# Mutating a minibinder against beta-lactamase

Target, beta-lactamase: MRIFLALFLFFNSLFALSELEEGLKLCEANKFDKAYEIFKNLCEKDISKACFSLAFMHESAKGVSKDLNQAYKFYDKACKLGLPNACSNMALLLQNQGYKNEALLAFNKACTLGESLSCNNIALFYEKEKDGQMASSFYKRSCDLKNARACYQLGSLYDKGELVKASIKSALAFYSKSCTLGFGEACYLLGRYNQLEKQDLTKAKRYFGMACDQKHQEACAAYKELNSKDIELY

Starting binder: MEIREIIDELKNGDLSNEEKLELFKELLEALEESDDEDADELIIHAYFAFLIFQLRGGSDDDDIYERFQGLIQRR

The two are predicted to dock like this:
């Protein structure tokens, strides 16, 4: 009895995933009118990613006329089904329409579900409100979710010391995490710190190299300059 | 690599998930640098290609998703 129910649910899940992929492929091929019917049927079956795709299509006028009320409706359904990106897209939609408090609630839902972008947007909101404790708290949550930009922004708060108590030790720690996550500007700042404050040209060159690997133009130039000075000193 | 060459490699290449992820990062860099009107259609194409990649278990990297959202919202 349980084995047959499990097989039935397994086959229905495979069929839904196959249809969802077909709908996404139609969108990829710019065939939105055909994708819409697939997503409509799947969203009626509570497939959250299909509801999300319908919302995007209504918001962006893909396969249907632009309809922000329908976009909100389908984002809200996908968000309630537990899709974090639907909560964050609903929040952005509300924010762009001037519904600041409603947007913040939707960002909070997405952040609680582990969507790092929404945690970062909440932090930006509190930074603009000059609430350093809330801003740093949400940047920290976003940084822990591996948002490299949020780690950089948290480091910047400790570096400036305007909204939180300044701490160069904390700033460098979060810049280092941001650099490790691939944020070239953070790597560049670590290179500048080691070059100017620590006068550790070996570490400075290493950080500039990391930033240059992330296409940071000034870091590439700084790397080449330190290589030239290394040759000159020997 | 040009944007269309990256898209062709993602579509037609025999690539591991890690190789595809690196190409998506390269594609994002190219799209972020372009303000060409032709890039708008390519952004939507790349976005859905990435959603298919995620559906197939290719990535749970929030950074790539955030970068696509930023590109889409610039218009």
């Amino acid at each position: 009895m349980r084995i047959f129910l499990a097989l039935f649910l397994f086959f229905n899940s495979l069929f839904a995933l196959s249809e969802l992929e077909e709908g996404l492929k139609l969108c990829e091929a710019n065939k939105f009118d055909k994708a819409y019917e697939i997503f409509k049927n799947l969203c009626e079956k509570d497939i959250s990613k299909a509801c999300f795709s319908l919302a995007f299509m209504h918001e962006s006028a893909k396969g249907v006329s632009k309809d922000l009320n329908q976009a909100y409706k389908f984002y809200d359904k996908a968000c309630k089904l537990g899709l974090p990106n639907a909560c964050s897209n609903m929040a952005l939609l509300l924010q762009n329409q001037g519904y600041k408090n409603e947007a913040l609630l939707a960002f909070n839902k997405a952040c609680t579900l582990g969507e790092s972008l929404s945690c970062n947007n909440i932090a930006l909101f509190y930074e603009k409100e000059k609430d350093g404790q809330m801003a740093s708290s949400f940047y920290k949550r976003s940084c822990d979710l591996k948002n490299a930009r949020a780690c950089y922004q948290l480091g910047s708060l400790y570096d400036k010391g305007e909204l939180v108590k300044a701490s160069i030790k904390s700033a460098l720690a979060f810049y280092s995490k941001s650099c490790t996550l691939g944020f070239g500007e953070a790597c560049y700042l670590l290179g500048r710190y080691n070059q100017l404050e620590k006068q550790d040209l070996t570490k400075a060159k290493r950080y500039f190299g990391m930033a240059c690997d992330q296409k940071h133009q000034e870091a590439c130039a700084a790397y080449k300059e330190l290589n030239s000075k290394d040759i000159e000193l020997y | 690599m040009e944007i269309r060459e990256i898209i062709d490699e993602l579509k037609n290449g025999d690539l591991s998930n890690e190789e595809k992820l690196e190409l998506f990062k390269e594609l994002l860099e190219a799209l972020e640098e372009s303000d060409d009107e032709d890039a708008d259609e390519l952004i939507i194409h790349a976005y859905f290609a990435f959603l298919i990649f995620q559906l197939r278990g290719g990535s749970d990297d929030d950074d790539i998703y955030e970068r696509f959202q930023g590109l889409i919202q610039r218009r």

Every structure and binding outcome here was computed, not measured.

## D62T and Q73I

Introduced together, D62T and Q73I conserved the predicted affinity. On the binder's fourth helix, T62 traded aspartate's hydrogen bond to target S116 for packing against E115 and L117. Q73 had only grazed target L92, whereas I73 met F56 and E59. The gains and losses may have cancelled out, and the starting design remained the reference.

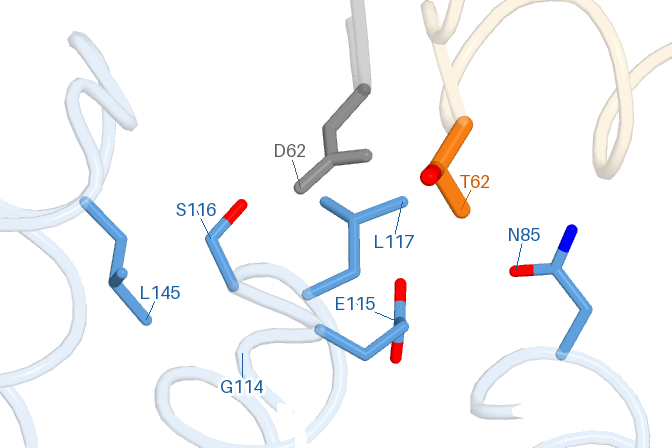
D62T near target E115, S116 and L117, with the old side chain gray, the new one orange and target residues blue. In every panel, a dashed line is a polar contact in that particular model; the text counts only contacts that most of the models share.

## I72F

The modelled interaction of the I72F mutant was far weaker than the reference's. Both side chains rested against target F56, but binder H45 and F48 lost contact with target E28, and H45 now hydrogen-bonded to target N30. In this arrangement, the larger ring may have disturbed the fit of the neighbouring helix.

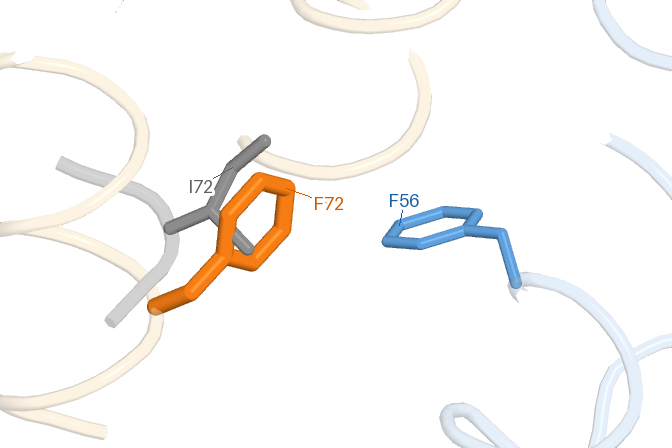
I72F beside target F56.

## I52M

The binder with I52M was predicted to underperform the reference badly. On the third helix, I52 had nestled against target L24, K25 and E28. Methionine is longer and more flexible, and perhaps fitted less snugly, but the mutant could not be placed reliably enough to tell.

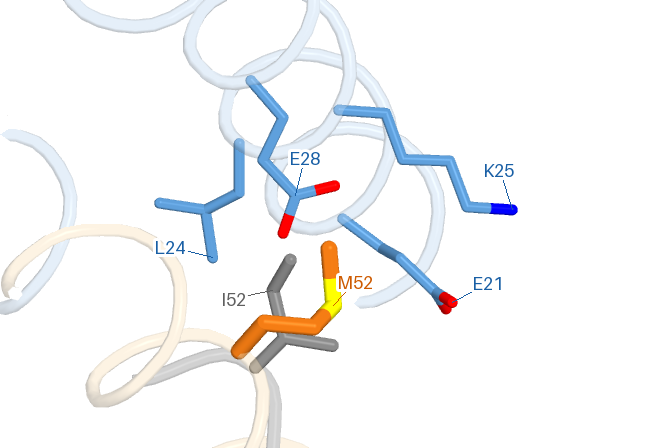
I52M with target E21, L24, K25 and E28.

## L55E and R56K

Together, L55E and R56K greatly destabilized the predicted complex, leaving its geometry uncertain. Binder L55 had touched target L20 and E21, while R56 formed a salt bridge with that glutamate. A new negative charge near target E21 could be repulsive, and lysine might not reproduce arginine's bridge, but the effects were not separated.

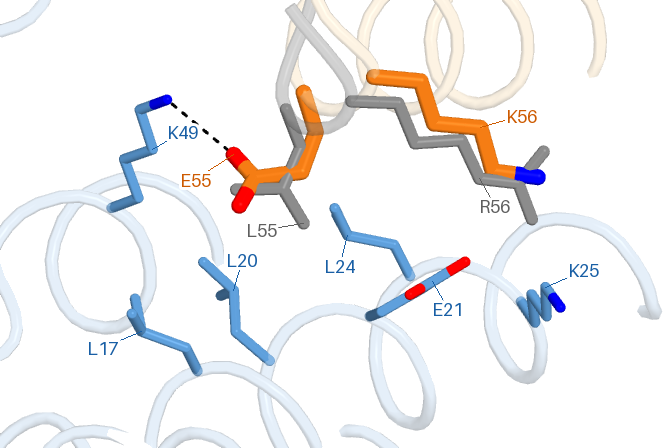
L55E and R56K near target L20, E21, L24 and K25.

## L55F

L55F compromised the expected affinity. Phenylalanine contacted target L20 and L24 instead of L20 and E21, and binder F48 lost touch with target E28. Being hydrophobic was apparently not enough, suggesting that leucine's size and shape mattered.

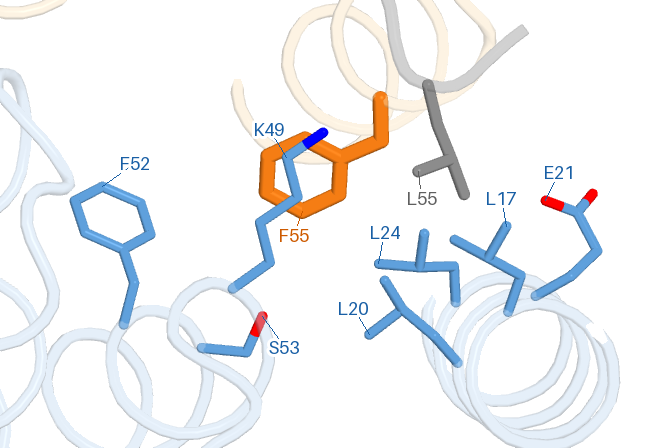
L55F among target L20, E21, L24, K49 and F52.

## E41M and R56A

With E41M and R56A, the computed interaction lost much of its strength, and no dependable binding geometry emerged. Binder E41 had only brushed target N30, whereas R56 had paired with target E21. Removing that salt bridge seems the likelier cause, although neither mutation was tried alone.

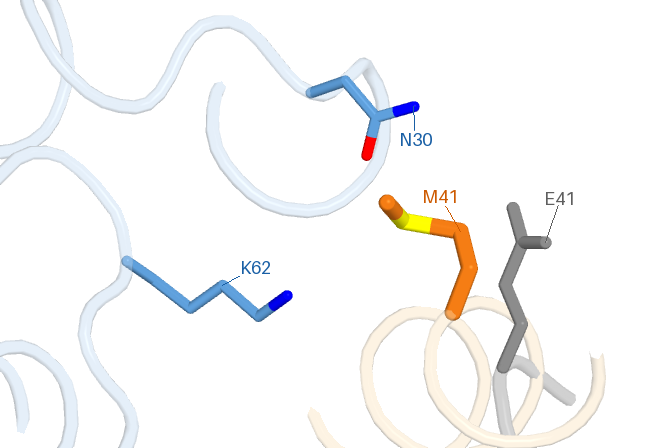
E41M with target N30 and K62.

## A49Q

The A49Q mutant fell short of the reference in predicted binding. Alanine and glutamine both made only glancing contact with target E28, so the contacts do not explain the loss.

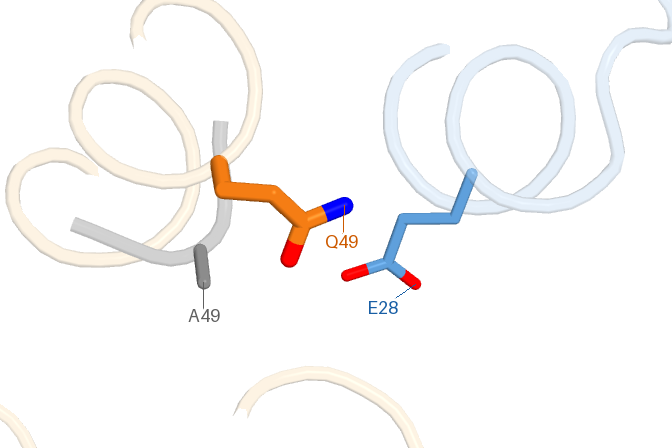
A49Q beside target E28.

## E66M

E66M left the modelled stability of the complex about unchanged. Methionine kept glutamate's packing against target L117 but gave up its hydrogen bond to N147. That bond may have been dispensable, or offset by new contacts such as binder Y65 against target F52. The starting design was still the reference.

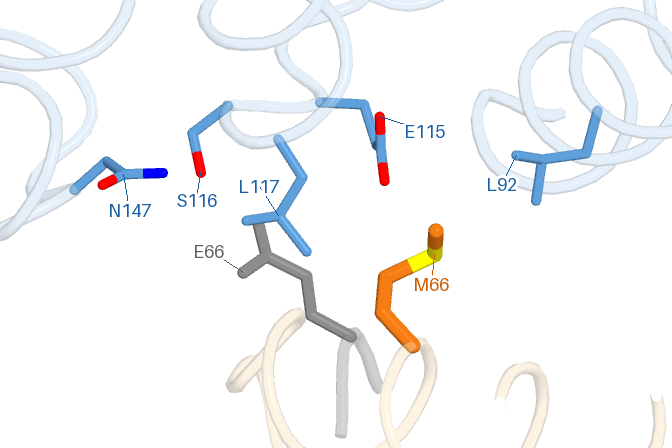
E66M near target L117 and N147.

## H45D

Introduced into the binder, H45D improved the predicted affinity. Histidine had leaned on target E28 and hydrogen-bonded to its backbone; aspartate instead formed a salt bridge with target K62, and the binder shifted. Binder F48 left target L24 and E28 and gained K62, binder L51 moved from target L24 to F52, and binder Y47 hydrogen-bonded to target N89. The new charge pair plausibly favored a better seating of the third helix. This mutant became the reference.

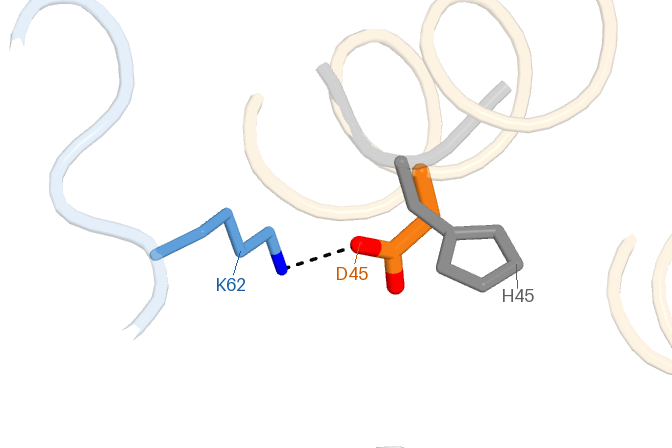
H45D and target K62, with the old binder laid onto the new pose.

## K11M and E66Y

The mutant carrying K11M and E66Y lost predicted binding strength against the new reference. M11 touched target E28, as lysine had, but without a complementary charge. Y66 lay against target L117 and R149 and lost glutamate's salt bridge to R149, although binder D63 formed one instead. Either lost charge, or tyrosine's bulk, could have been responsible.

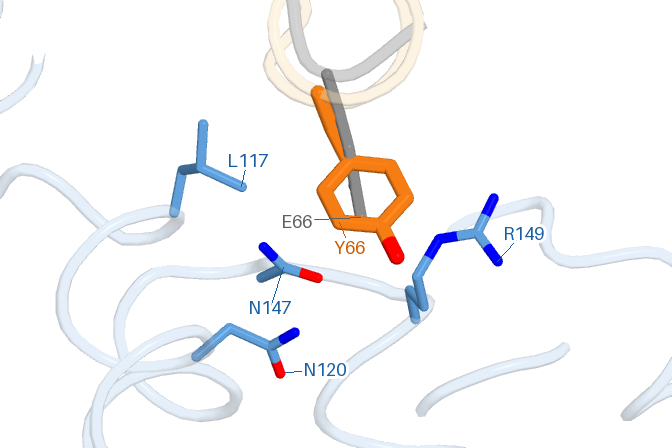
E66Y with target L117, N147 and R149.

## E29L and E66A

The binder with E29L and E66A roughly matched the reference in computed binding and was not carried forward. Salt bridges to target K215 and R149, respectively, disappeared, though A66 still touched target L117. Binder D63 again paired with target R149, perhaps compensating.

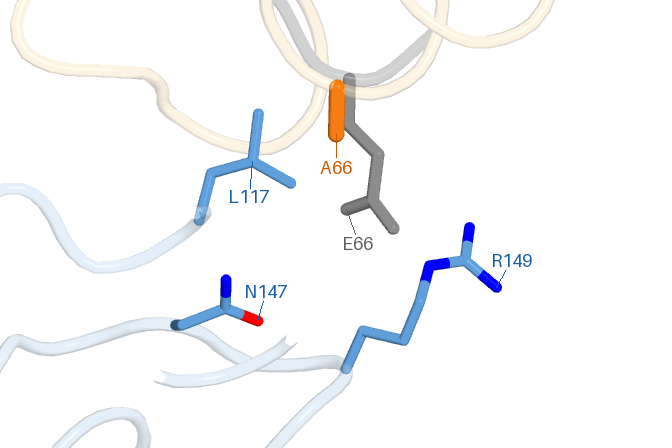
E66A near target L117, N147 and R149.

## A39L and Q54L

A39L and Q54L stabilized the predicted complex, and both entered the reference. Binder position 39 made no lasting target contact before or after, while L54 merely skimmed target N85, to which glutamine had hydrogen-bonded. These contacts do not explain the gain. The leucines may have helped the binder's own packing, but neither can be credited individually.

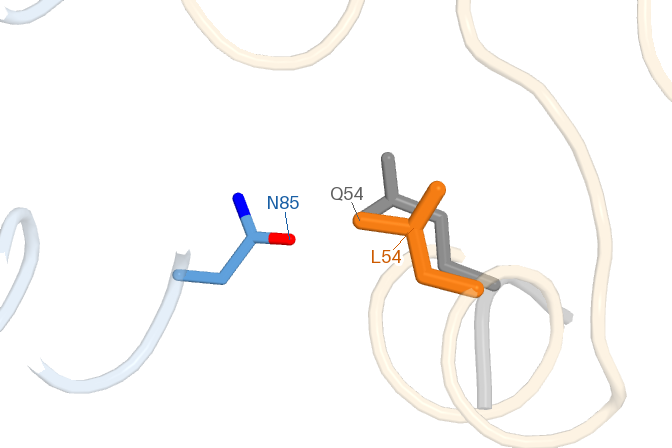
Q54L beside target N85.

## F50Y and L55Y

Adding F50Y and L55Y sharply reduced the expected affinity. Binder position 50 had no consistent target partner either way. L55, by now settled against target L24, K49 and F52, gave way to a tyrosine that hydrogen-bonded to target S53 and the K49 backbone but lost F52. Binder L51 also parted from target F56. The new polar contacts may have been poor compensation for hydrophobic packing.

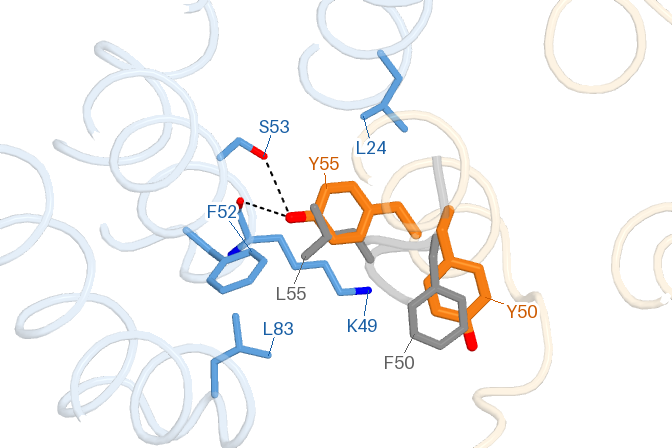
L55Y and F50Y with target L24, K49, F52 and S53.

## F48Y

The F48Y mutant made a weaker modelled interaction than the reference. Phenylalanine had sat among target C27, F32, F56, M57 and K62, and tyrosine kept all but M57. Its hydroxyl was probably awkward to accommodate in this largely nonpolar pocket.

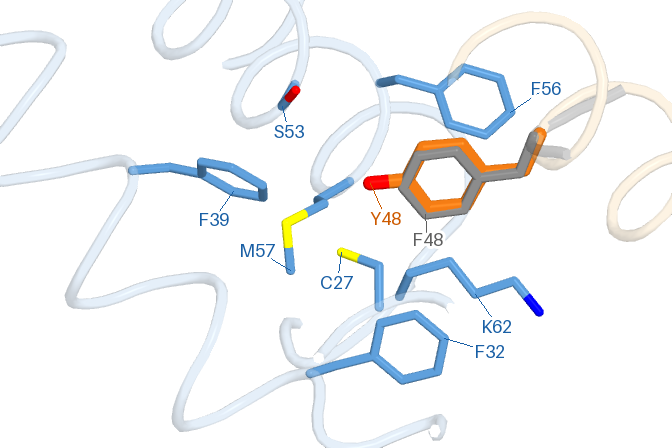
F48Y among target C27, F32, F56, M57 and K62.

## I52M in the updated reference

Tried in this newer background, I52M underperformed the reference in predicted binding. Both side chains touched target L24 and E28, and the binder even gained contacts with target E21 and N85 elsewhere. The contacts leave the loss unexplained, though both attempts fit a preference for isoleucine's compact, branched shape.

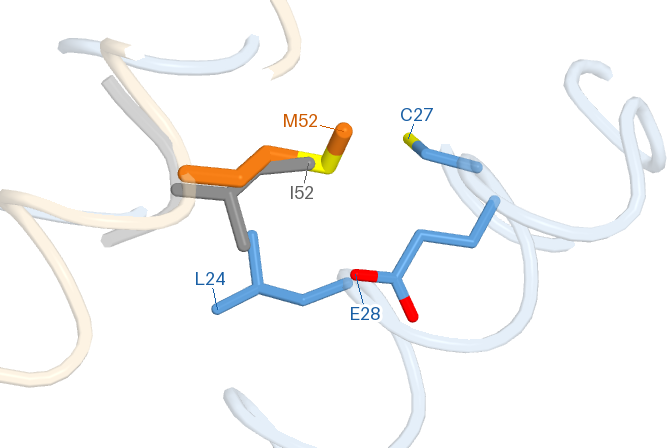
I52M near target L24, C27 and E28.

## G70N

G70N made little difference to the computed stability of the complex, and the reference stood. Neither residue engaged the target consistently, which probably explains the tolerance.

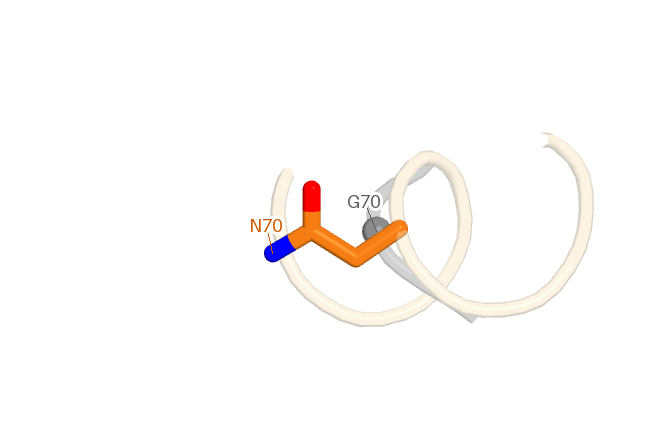
G70N, with no target residue close enough to be drawn.

## L55Y and E66H

Combining L55Y with E66H lowered the predicted affinity. Y55 again lost target F52 while hydrogen-bonding to S53 and the K49 backbone. H66 stayed against target L117 but lacked glutamate's hydrogen bond to N147 and salt bridge to R149. The earlier tolerance of methionine and alanine at binder position 66 casts suspicion on the tyrosine, without clearing histidine.

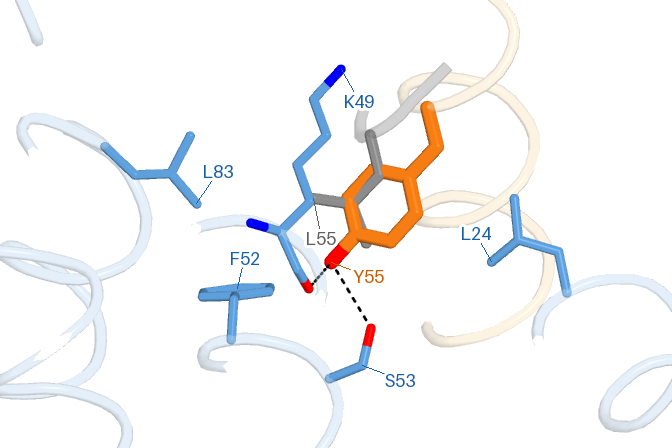
L55Y with target L24, K49, F52 and S53.

## S59I and I72F

With S59I and I72F, the modelled interaction gained strength, and the mutant became the reference. Binder position 59, in a loop, had no persistent target contact in either form. I72 had by now lost steady contact too, whereas F72 reached target F56, E59 and S60. Binder I44 moved from target F56 to S60 and K62, and binder E41 gained a salt bridge with that lysine.

I72F alone had been very damaging in the starting design. The shift that came with H45D may have made room for the ring, but S59I or the added leucines could also account for the difference.

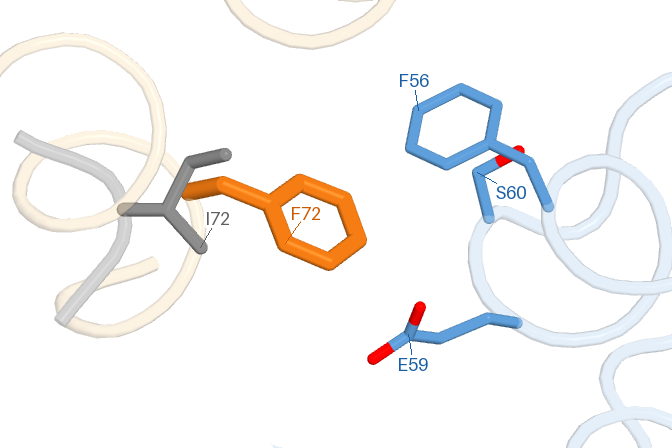
I72F beside target F56, E59 and S60.

## The resulting design

The best design combined A39L, H45D, Q54L, S59I and I72F. It was predicted to bind far better than the starting binder, with a confidently modelled interface.

Final binder: MEIREIIDELKNGDLSNEEKLELFKELLEALEESDDEDLDELIIDAYFAFLIFLLRGGIDDDDIYERFQGLFQRR

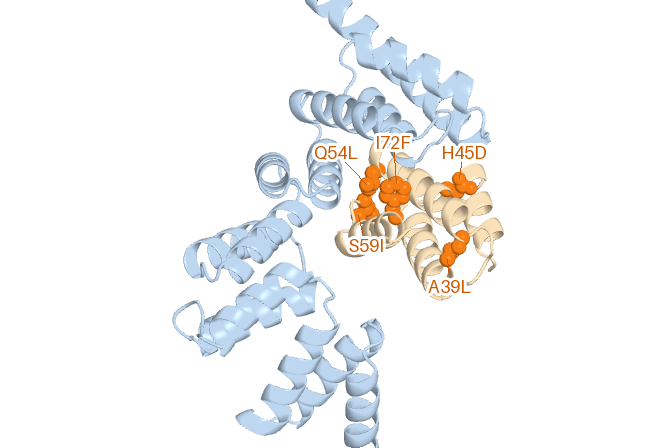
The whole final complex, with the target pale blue, the binder pale orange and side chains that differ from the start as orange spheres.

## What this target wants from a binder

The predictions favor a hydrophobic face on the binder's third helix: phenylalanine at 48 in the pocket around target F32, F56 and M57, leucine at 51 against target F52 and F56, and isoleucine at 52 and leucine at 55 against target L24. Complementary charges flank it, with binder D45 and E41 pairing with target K62, and binder R56 with target E21 and E28.

On the fourth helix, binder Y65 hydrogen-bonds to target N85 and N89, while positions 62, 66, 70 and 73 appear more forgiving. Phenylalanine at 72 was favored only in the shifted binder alongside I59, and the leucines at 39 and 54 were likewise assessed only as a pair.

The predictions argue against a hydroxyl on the ring at binder position 48, glutamine at 49, methionine at 52 and aromatic rings at 55. On evidence from paired mutations only, they also discourage an acid at 55 or replacing R56. Overall, they favor preserving the close hydrophobic fit at the centre and matching charges around its edge.